Minibinder mutations against a fungal cupin domain protein

The target is an (S)-ureidoglycine aminohydrolase cupin domain-containing protein from leotiomyceta, and the binder is a 73-residue minibinder.

Target sequence: MVFEWQDEGKFHRVPKLEPGPPNVYFGDVFSTASKDAANPLTGSFFLLEKLDNPDPAPKYDYDESGVVLKGELHIADEAGNTAKLLPGDTFFIHRGSTIVFSTPRFAVAYKVAARHTH

Starting binder: MSEQERIEILYAITFYEDMYDYPGFRIFKNREELQNPNISKQRRKKLKKDIKSYKQDKVFYAAMAEQLKKLLQ

Computed backbone of the complex, before any changes:
Amino acid sequence: MVFEWQDEGKFHRVPKLEPGPPNVYFGDVFSTASKDAANPLTGSFFLLEKLDNPDPAPKYDYDESGVVLKGELHIADEAGNTAKLLPGDTFFIHRGSTIVFSTPRFAVAYKVAARHTH
Amino acid sequence: MSEQERIEILYAITFYEDMYDYPGFRIFKNREELQNPNISKQRRKKLKKDIKSYKQDKVFYAAMAEQLKKLLQ
Repeated sequence: MVFEWQDEGKFHRVPKLEPGPPNVYFGDVFSTASKDAANPLTGSFFLLEKLDNPDPAPKYDYDESGVVLKGELHIADEAGNTAKLLPGDTFFIHRGSTIVFSTPRFAVAYKVAARHTH
Repeated sequence: MSEQERIEILYAITFYEDMYDYPGFRIFKNREELQNPNISKQRRKKLKKDIKSYKQDKVFYAAMAEQLKKLLQ
């Protein structure tokens, strides 16, 4: 019966991912309240800076959906699929995928993952 | 103007507004780091110089977006 919201203008507060690549800012902003829930959802902001030849993200052990909010996000998977996403474009990352995220300038996305928050 | 031209102008506005927002993010992060008393004098000087540059970027990109918006009146 309770909902939460986050002001989009607060994307500058996304923390640097630590430990993590130098170009990634990532922070959970919403999550299923019960830590024992079998089907949790966690919402996060993701900000990516330009970095030449970035390393892949860790292999996904959950499904994740997202939407680009600002800039340009490039996604490549281990099967050779690639996409260049602009604001308003949506994406889905299947469990088991290895993904390289990159950008020519910067990117901001909102992501929802089937996982508990930290 | 044509529908396609209008769509292209809207995309350009989004681009410049995004280019306005990113320097704002950098300014915030640099100011946050400047609150750390342990950073070197050299790092502190660079952070301040970059803030000045990012502020100039914001002025430019805001002006570009504003000019494009006038085309849609």

The site spans the target's helical residues F11, H12 and R13, strand residues Y25, L47, E49, L69, K70 and F106, and loop residues V14, P15, G71, P87 and R105. The binder meets it with helix 1. All structures and changes in binding described here are computed, and none is measured in the lab. Each mutant is built on the running best, initially the starting binder, and its mutations are dropped unless said to carry forward.

1. D18L and D21N. Binder D18 rests against target K70 and F106 and hydrogen bonds to the G71 backbone, while binder D21 touches target F11 and forms a salt bridge with K70. The mutant's affinity is estimated to be far lower than that of the running best. No reliable pose emerges. Removing both negative charges beside the target's lysine is a likely cause, though their effects cannot be separated.

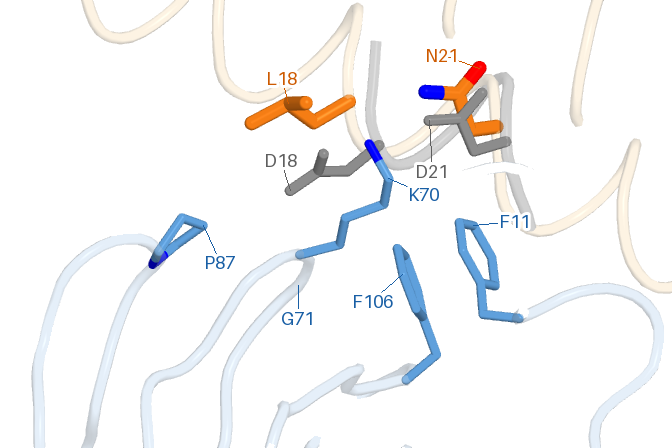
D18L and D21N near target F11, K70, G71 and F106, with old side chains in gray, new ones in orange and target residues in blue. The close-ups each come from a single predicted structure, whose polar contacts are dashed; the discussion ignores those that don't recur across predictions.

2. F15Y and F25Y. Binder F15 lies against target R105, and binder F25 sits among target F11, H12, Y25 and L47. According to the prediction, the pair makes the binder much worse at holding the target. Its placement becomes uncertain. Each ring gains a hydroxyl, which may be costly to bury, particularly in the largely hydrophobic surroundings of binder position 25.

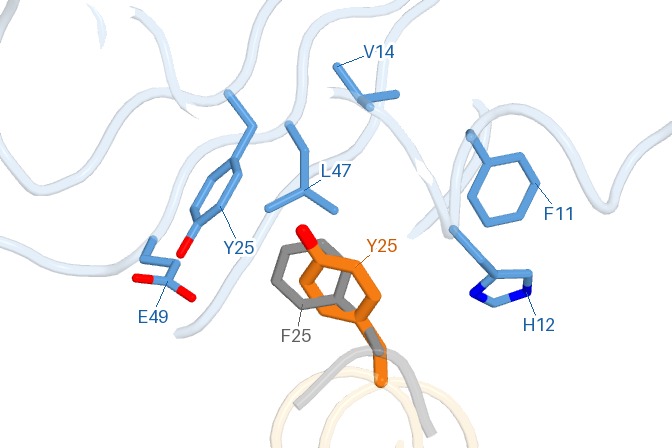
F25Y among target F11, H12, Y25 and L47.

3. Y11R and T14Q. Binder Y11 has no lasting contact with the target, and binder T14 leans on target P87. Judged against the running best, the mutant's predicted hold is firmer. Binder R11 also stays clear of the target, and Q14 only grazes P87, so the contacts do not explain the gain. Glutamine generally suits a helix better than threonine, which might help. Both mutations carry forward.

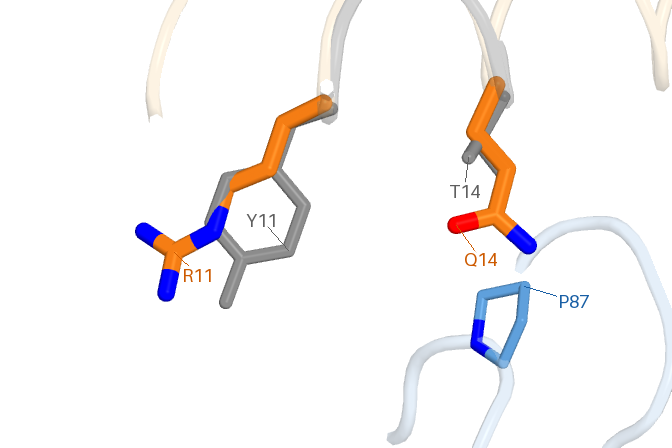
T14Q and Y11R, with target P87.

4. D18K and Y22F. Binder D18 contacts target K70, G71 and F106, while binder Y22 lies against target E49 and F106 and hydrogen bonds to E49. With these mutations, binding is expected to decrease sharply relative to the running best. The model finds no dependable pose. Plausibly the new lysine repels target K70, and phenylalanine lacks the hydroxyl that bonds to E49.

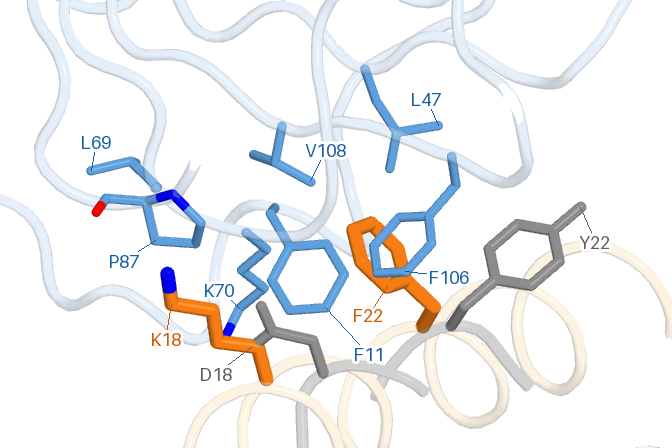
D18K and Y22F laid onto the earlier design's pose, near target K70, P87 and F106.

5. D18Y and G24E. Binder D18 holds the hydrogen bond to the target's G71 backbone and touches K70 and F106; binder G24 brushes target H12. In summary, the prediction is a setback. Binder Y18 lies against target G71, R105 and F106, without the hydrogen bond or the K70 contact, and E24 finds no regular partner. Binder Y22 gains target R105, F25 gains E49 and F106, and F15 loses R105. The extra packing apparently cannot repay what is lost.

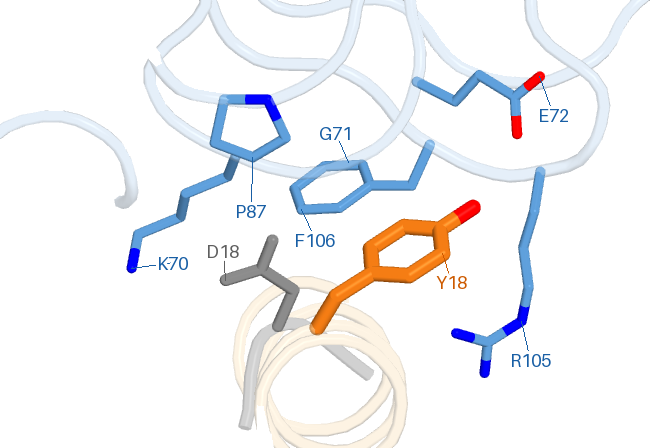
D18Y near target K70, G71, R105 and F106.

6. F25L and F28L. Binder F25 nestles among target F11, H12, Y25 and L47, and binder F28 covers target H12 and R13. Affinity is estimated to fall far below that of the running best. The complex has no trustworthy arrangement. Leucine keeps the hydrophobic character but loses the broad, flat ring, suggesting that size and shape matter at one or both positions.

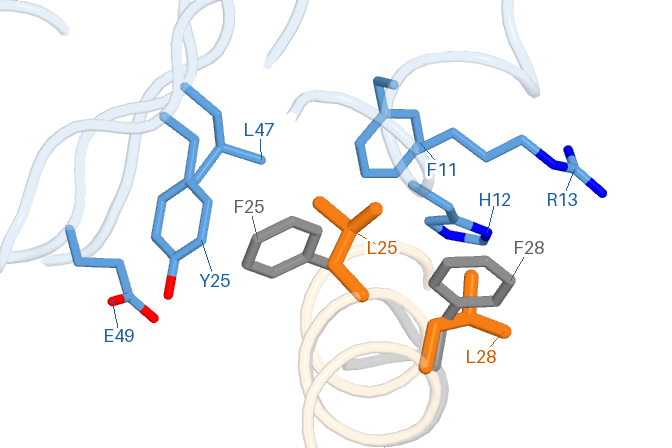
F25L and F28L laid onto the earlier design's pose, near target F11, H12, R13, Y25 and L47.

7. K29R and L47I. Binder K29 hydrogen bonds to the target's V14 backbone and touches target Y25; binder L47, in helix 2, is away from the interface. The prediction has the binder holding the target less well. R29 keeps the lysine's contacts, I47 makes none, and binder M19 picks up target F106. These contacts leave the loss unexplained, although the β-branched isoleucine may suit helix 2 less well.

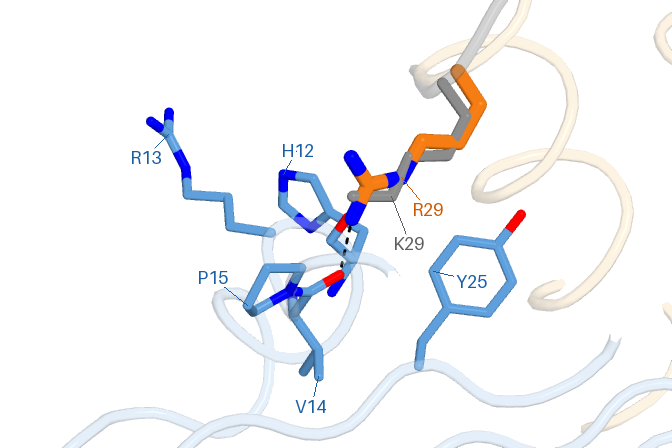
K29R beside target H12, V14 and Y25.

8. F15Y and Y22F. Binder F15 rests on target R105, and binder Y22 touches target F106 and hydrogen bonds to E49. Against the running best, the modelled hold is far looser. No convincing pose remains. One ring gains a hydroxyl while the other loses one that has a partner. Both mutations have already appeared in pairs with large predicted losses, so either could be responsible.

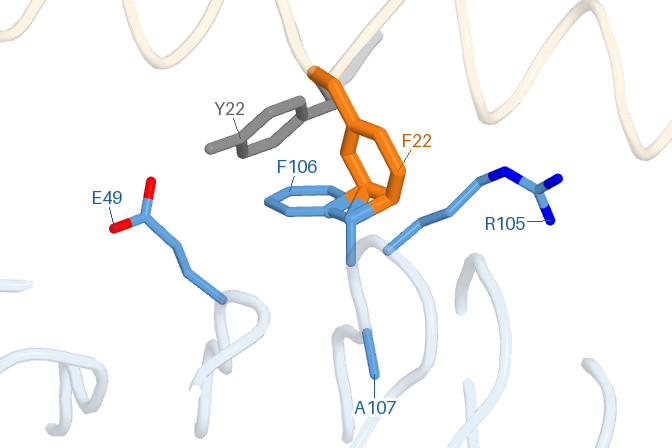
Y22F near target E49, R105 and F106.

9. D18K and D21L. Both binder aspartates touch target K70, with D21 forming the salt bridge and D18 also contacting G71 and F106. Binding is expected to drop steeply from the running best. The binder cannot be placed with confidence. As in mutant 1, both acids are gone, and here a positive charge probably adds repulsion from target K70.

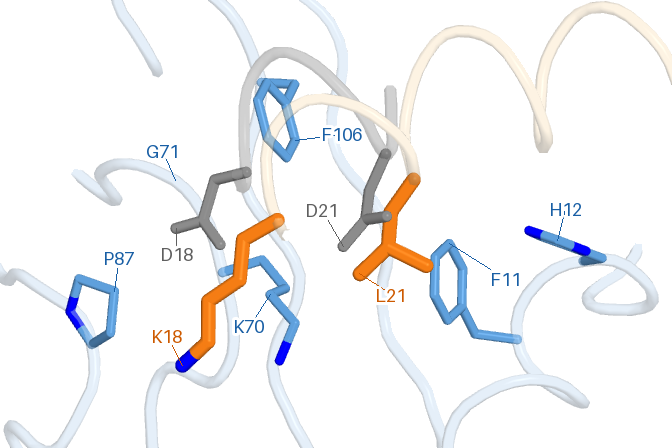
D18K and D21L near target F11, K70, G71 and F106.

10. Q14E and D18E. Binder Q14 skims target P87, and binder D18 sits against target K70 and F106 while bonding to the G71 backbone. Overall, this is a predicted step back. Binder E14 loses touch with the target. E18 only brushes target G71, P87, R105 and F106, and the hydrogen bond disappears. Its charge is unchanged, so the added length may fit poorly, though Q14E could also contribute.

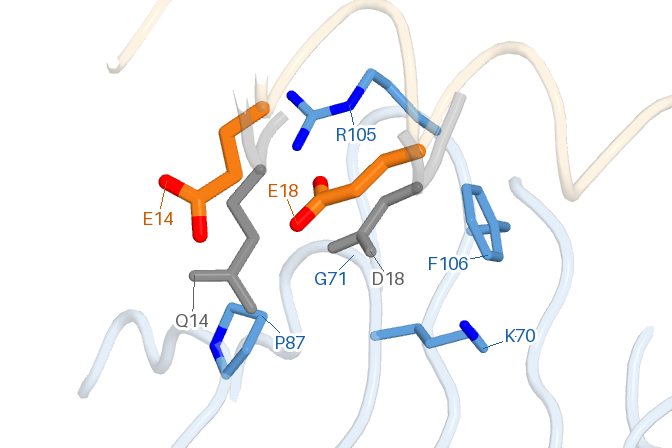
D18E and Q14E near target K70, G71, P87, R105 and F106.

11. Y22F and K29R. Binder Y22 contacts target F106 and hydrogen bonds to E49, and binder K29 touches target Y25 and bonds to the V14 backbone. The estimated affinity is much lower than that of the running best. There is no reliable pose. Because K29R kept its contacts in mutant 7, the missing tyrosine hydroxyl is the stronger suspect.

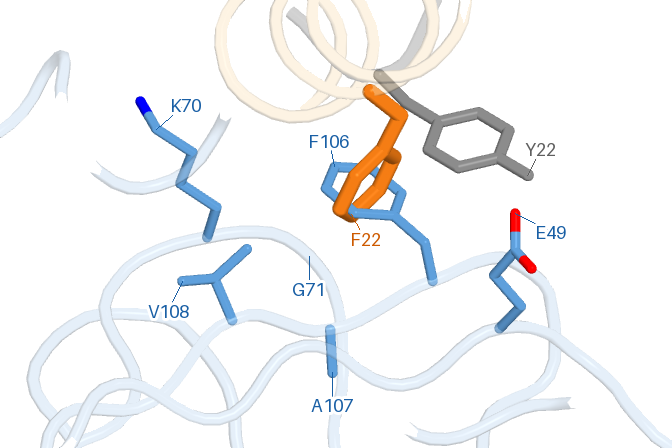
Y22F laid onto the earlier design's pose, near target E49 and F106.

12. F15I and F28Y. Binder F15 lies on target R105, and binder F28 on target H12 and R13. According to the prediction, these changes make the binder worse at holding the target. Binder I15 makes no stable contact. Y28 keeps both neighbors and adds a hydrogen bond to target R13, while binder M19 gains target F106. Losing the ring against the arginine may outweigh the new bond.

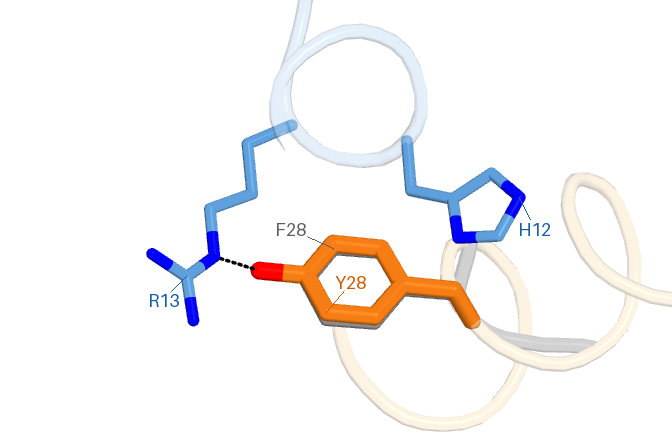
F28Y beside target H12 and R13.

13. Q14Y and D21L. Binder Q14 lightly touches target P87, and binder D21 forms the salt bridge with target K70. Judged against the running best, the predicted hold is much looser. Binder Y14 has no consistent contact. L21 rests against target F11, K70 and F106, but the salt bridge is gone and binder D18 also loses K70. Hydrophobic packing seems a poor substitute for pairing with this lysine.

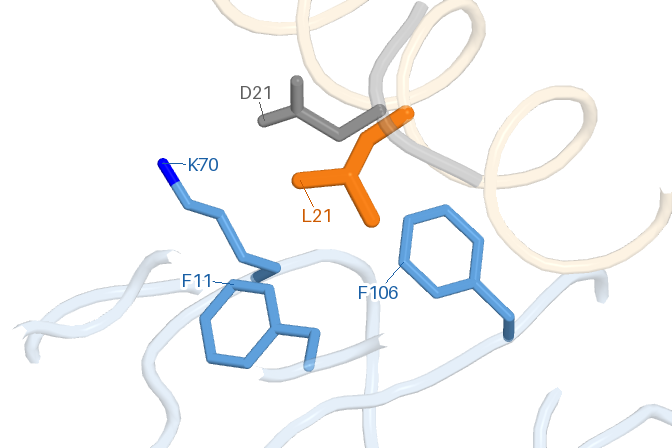
D21L beside target F11, K70 and F106.

14. Y22F and F25L. Binder Y22 contacts target E49 and F106, and binder F25 lies among target F11, H12, Y25 and L47. With this pair, binding is expected to decrease greatly. The pose is left unresolved. Giving up the hydrogen bond to E49 and shrinking a central aromatic side chain probably weakens neighboring parts of the interface at once.

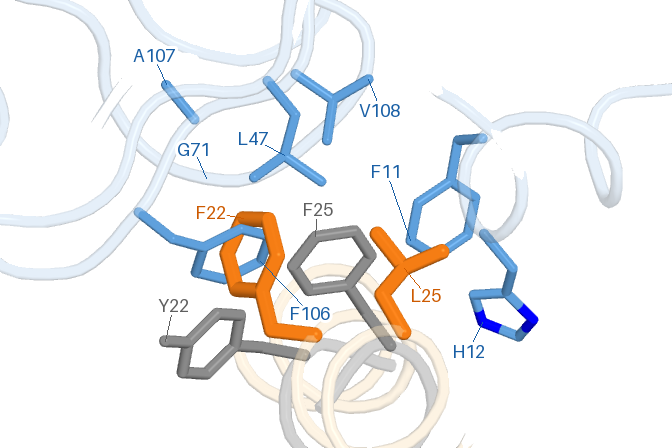
Y22F and F25L laid onto the earlier design's pose, near target F11, H12, L47 and F106.

15. D18N and F28M. Binder D18 contacts target K70, G71 and F106, and binder F28 rests on target H12 and R13. In short, the prediction is a major setback. No credible pose is found. Asparagine keeps aspartate's size without its charge, and methionine replaces a rigid ring with a flexible chain; either change could account for the result.

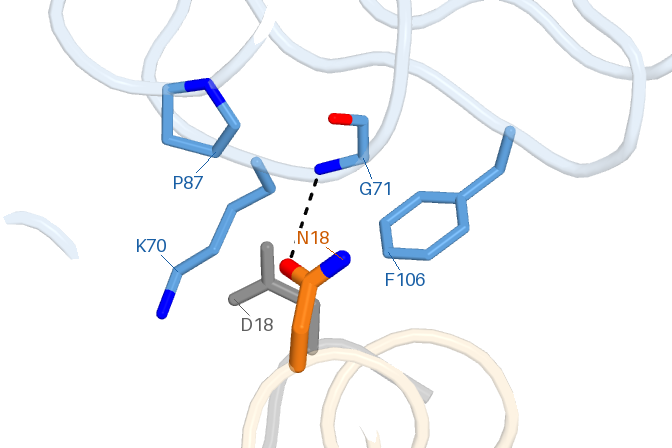
D18N near target K70, G71, P87 and F106.

16. G24D and Q56K. Binder G24 just reaches target H12, and binder Q56, in helix 2, has no regular target contact. The mutant's affinity is estimated to be lower than that of the running best. Binder D24 still only grazes H12, and K56 makes no contact. Binder D21 now sits close to target E8, so repulsion between these acids may contribute.

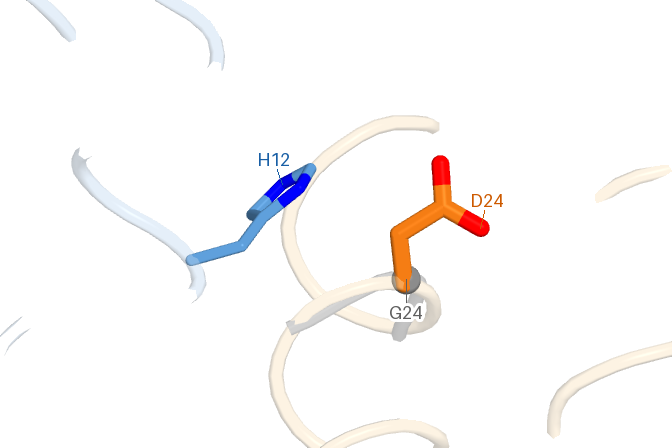
G24D beside target H12.

17. A12G and P23S. Binder A12 and P23 are both in helix 1, and neither has a lasting target contact. According to the prediction, the pair makes the binder better at holding the target. The new residues also stay clear, but binder M19 gains target F106 and D21 touches target F11. Replacing proline may let the helix settle more favorably. The M19 contact cannot be the whole explanation, since it also appears in mutants 7 and 12. Both mutations carry forward.

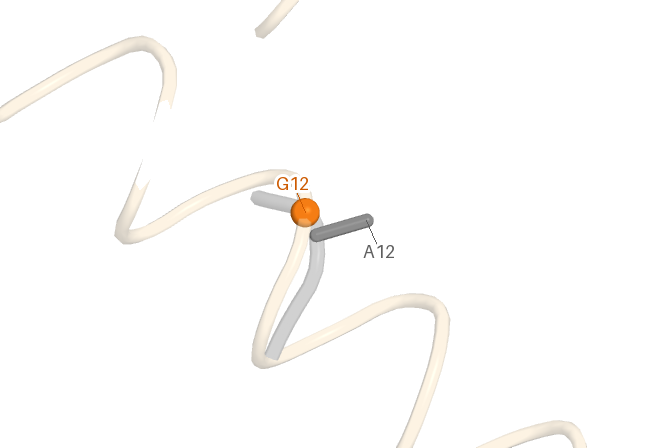
A12G, with no target residue close enough to be drawn.

18. D18E and D21T. Binder D18 contacts target K70, G71 and F106, and binder D21 touches target F11 and pairs with K70. Compared with the running best, the modelled hold is far looser. Binder E18 keeps F106 and the G71 hydrogen bond but loses K70. T21 touches F11 and K70 without a salt bridge, and binder Q14 loses target P87. Leaving K70 without either acidic partner is the likely cause.

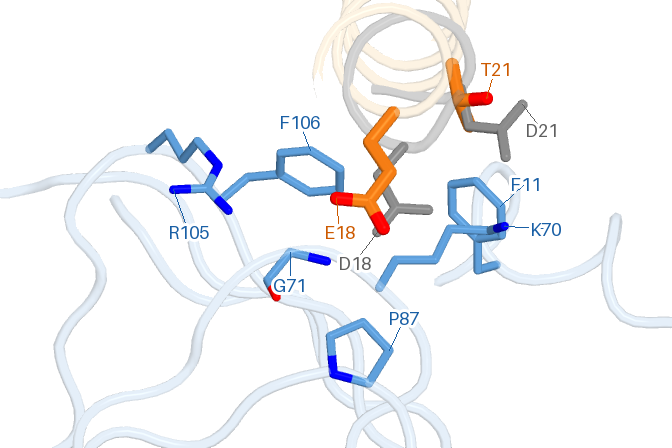
D18E and D21T near target F11, K70, G71 and F106.

The overall best is mutant 17, which carries Y11R, A12G, T14Q and P23S. It has a confidently modelled interface and is predicted to bind far better than the starting binder.

Final binder: MSEQERIEILRGIQFYEDMYDYSGFRIFKNREELQNPNISKQRRKKLKKDIKSYKQDKVFYAAMAEQLKKLLQ

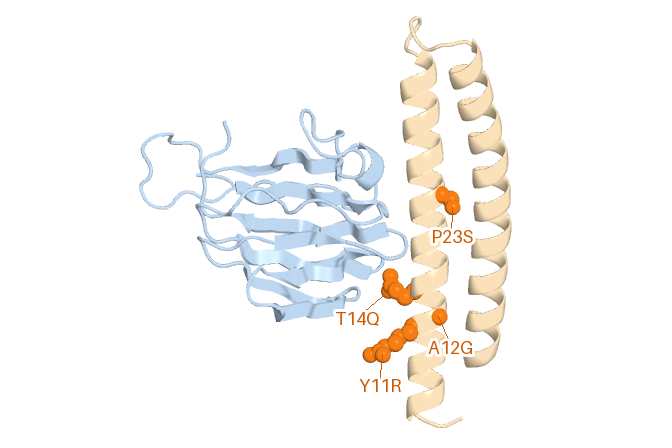
The whole final complex, with the target in pale blue, the binder in pale orange and side chains that differ from the start as orange spheres.

Mutations always come in pairs here, so preferences at single positions are inferences. The predictions favor short acids at binder 18 and 21, the first bonding to the target's G71 backbone and the second pairing with K70. They favor tyrosine at binder 22, whose hydroxyl reaches target E49. Phenylalanine is preferred at binder 25, among target F11, H12, Y25 and L47, as well as at 15 against target R105 and at 28 against target H12. Binder K29 bonds to the target's H12 and V14 backbone, and M19 rests on target R105 and F106. Binder R26, never varied, hydrogen bonds to target Y25 and forms a salt bridge with E49.

The predictions disfavor neutralizing, reversing or lengthening the acids facing target K70, removing the hydroxyl at binder 22, trading interface rings for aliphatic chains, and placing an acid at binder 24. Even conservative swaps fare poorly at the main contacts. The predicted gains come from helix 1 positions that touch the target little or not at all, with the central contacts left intact.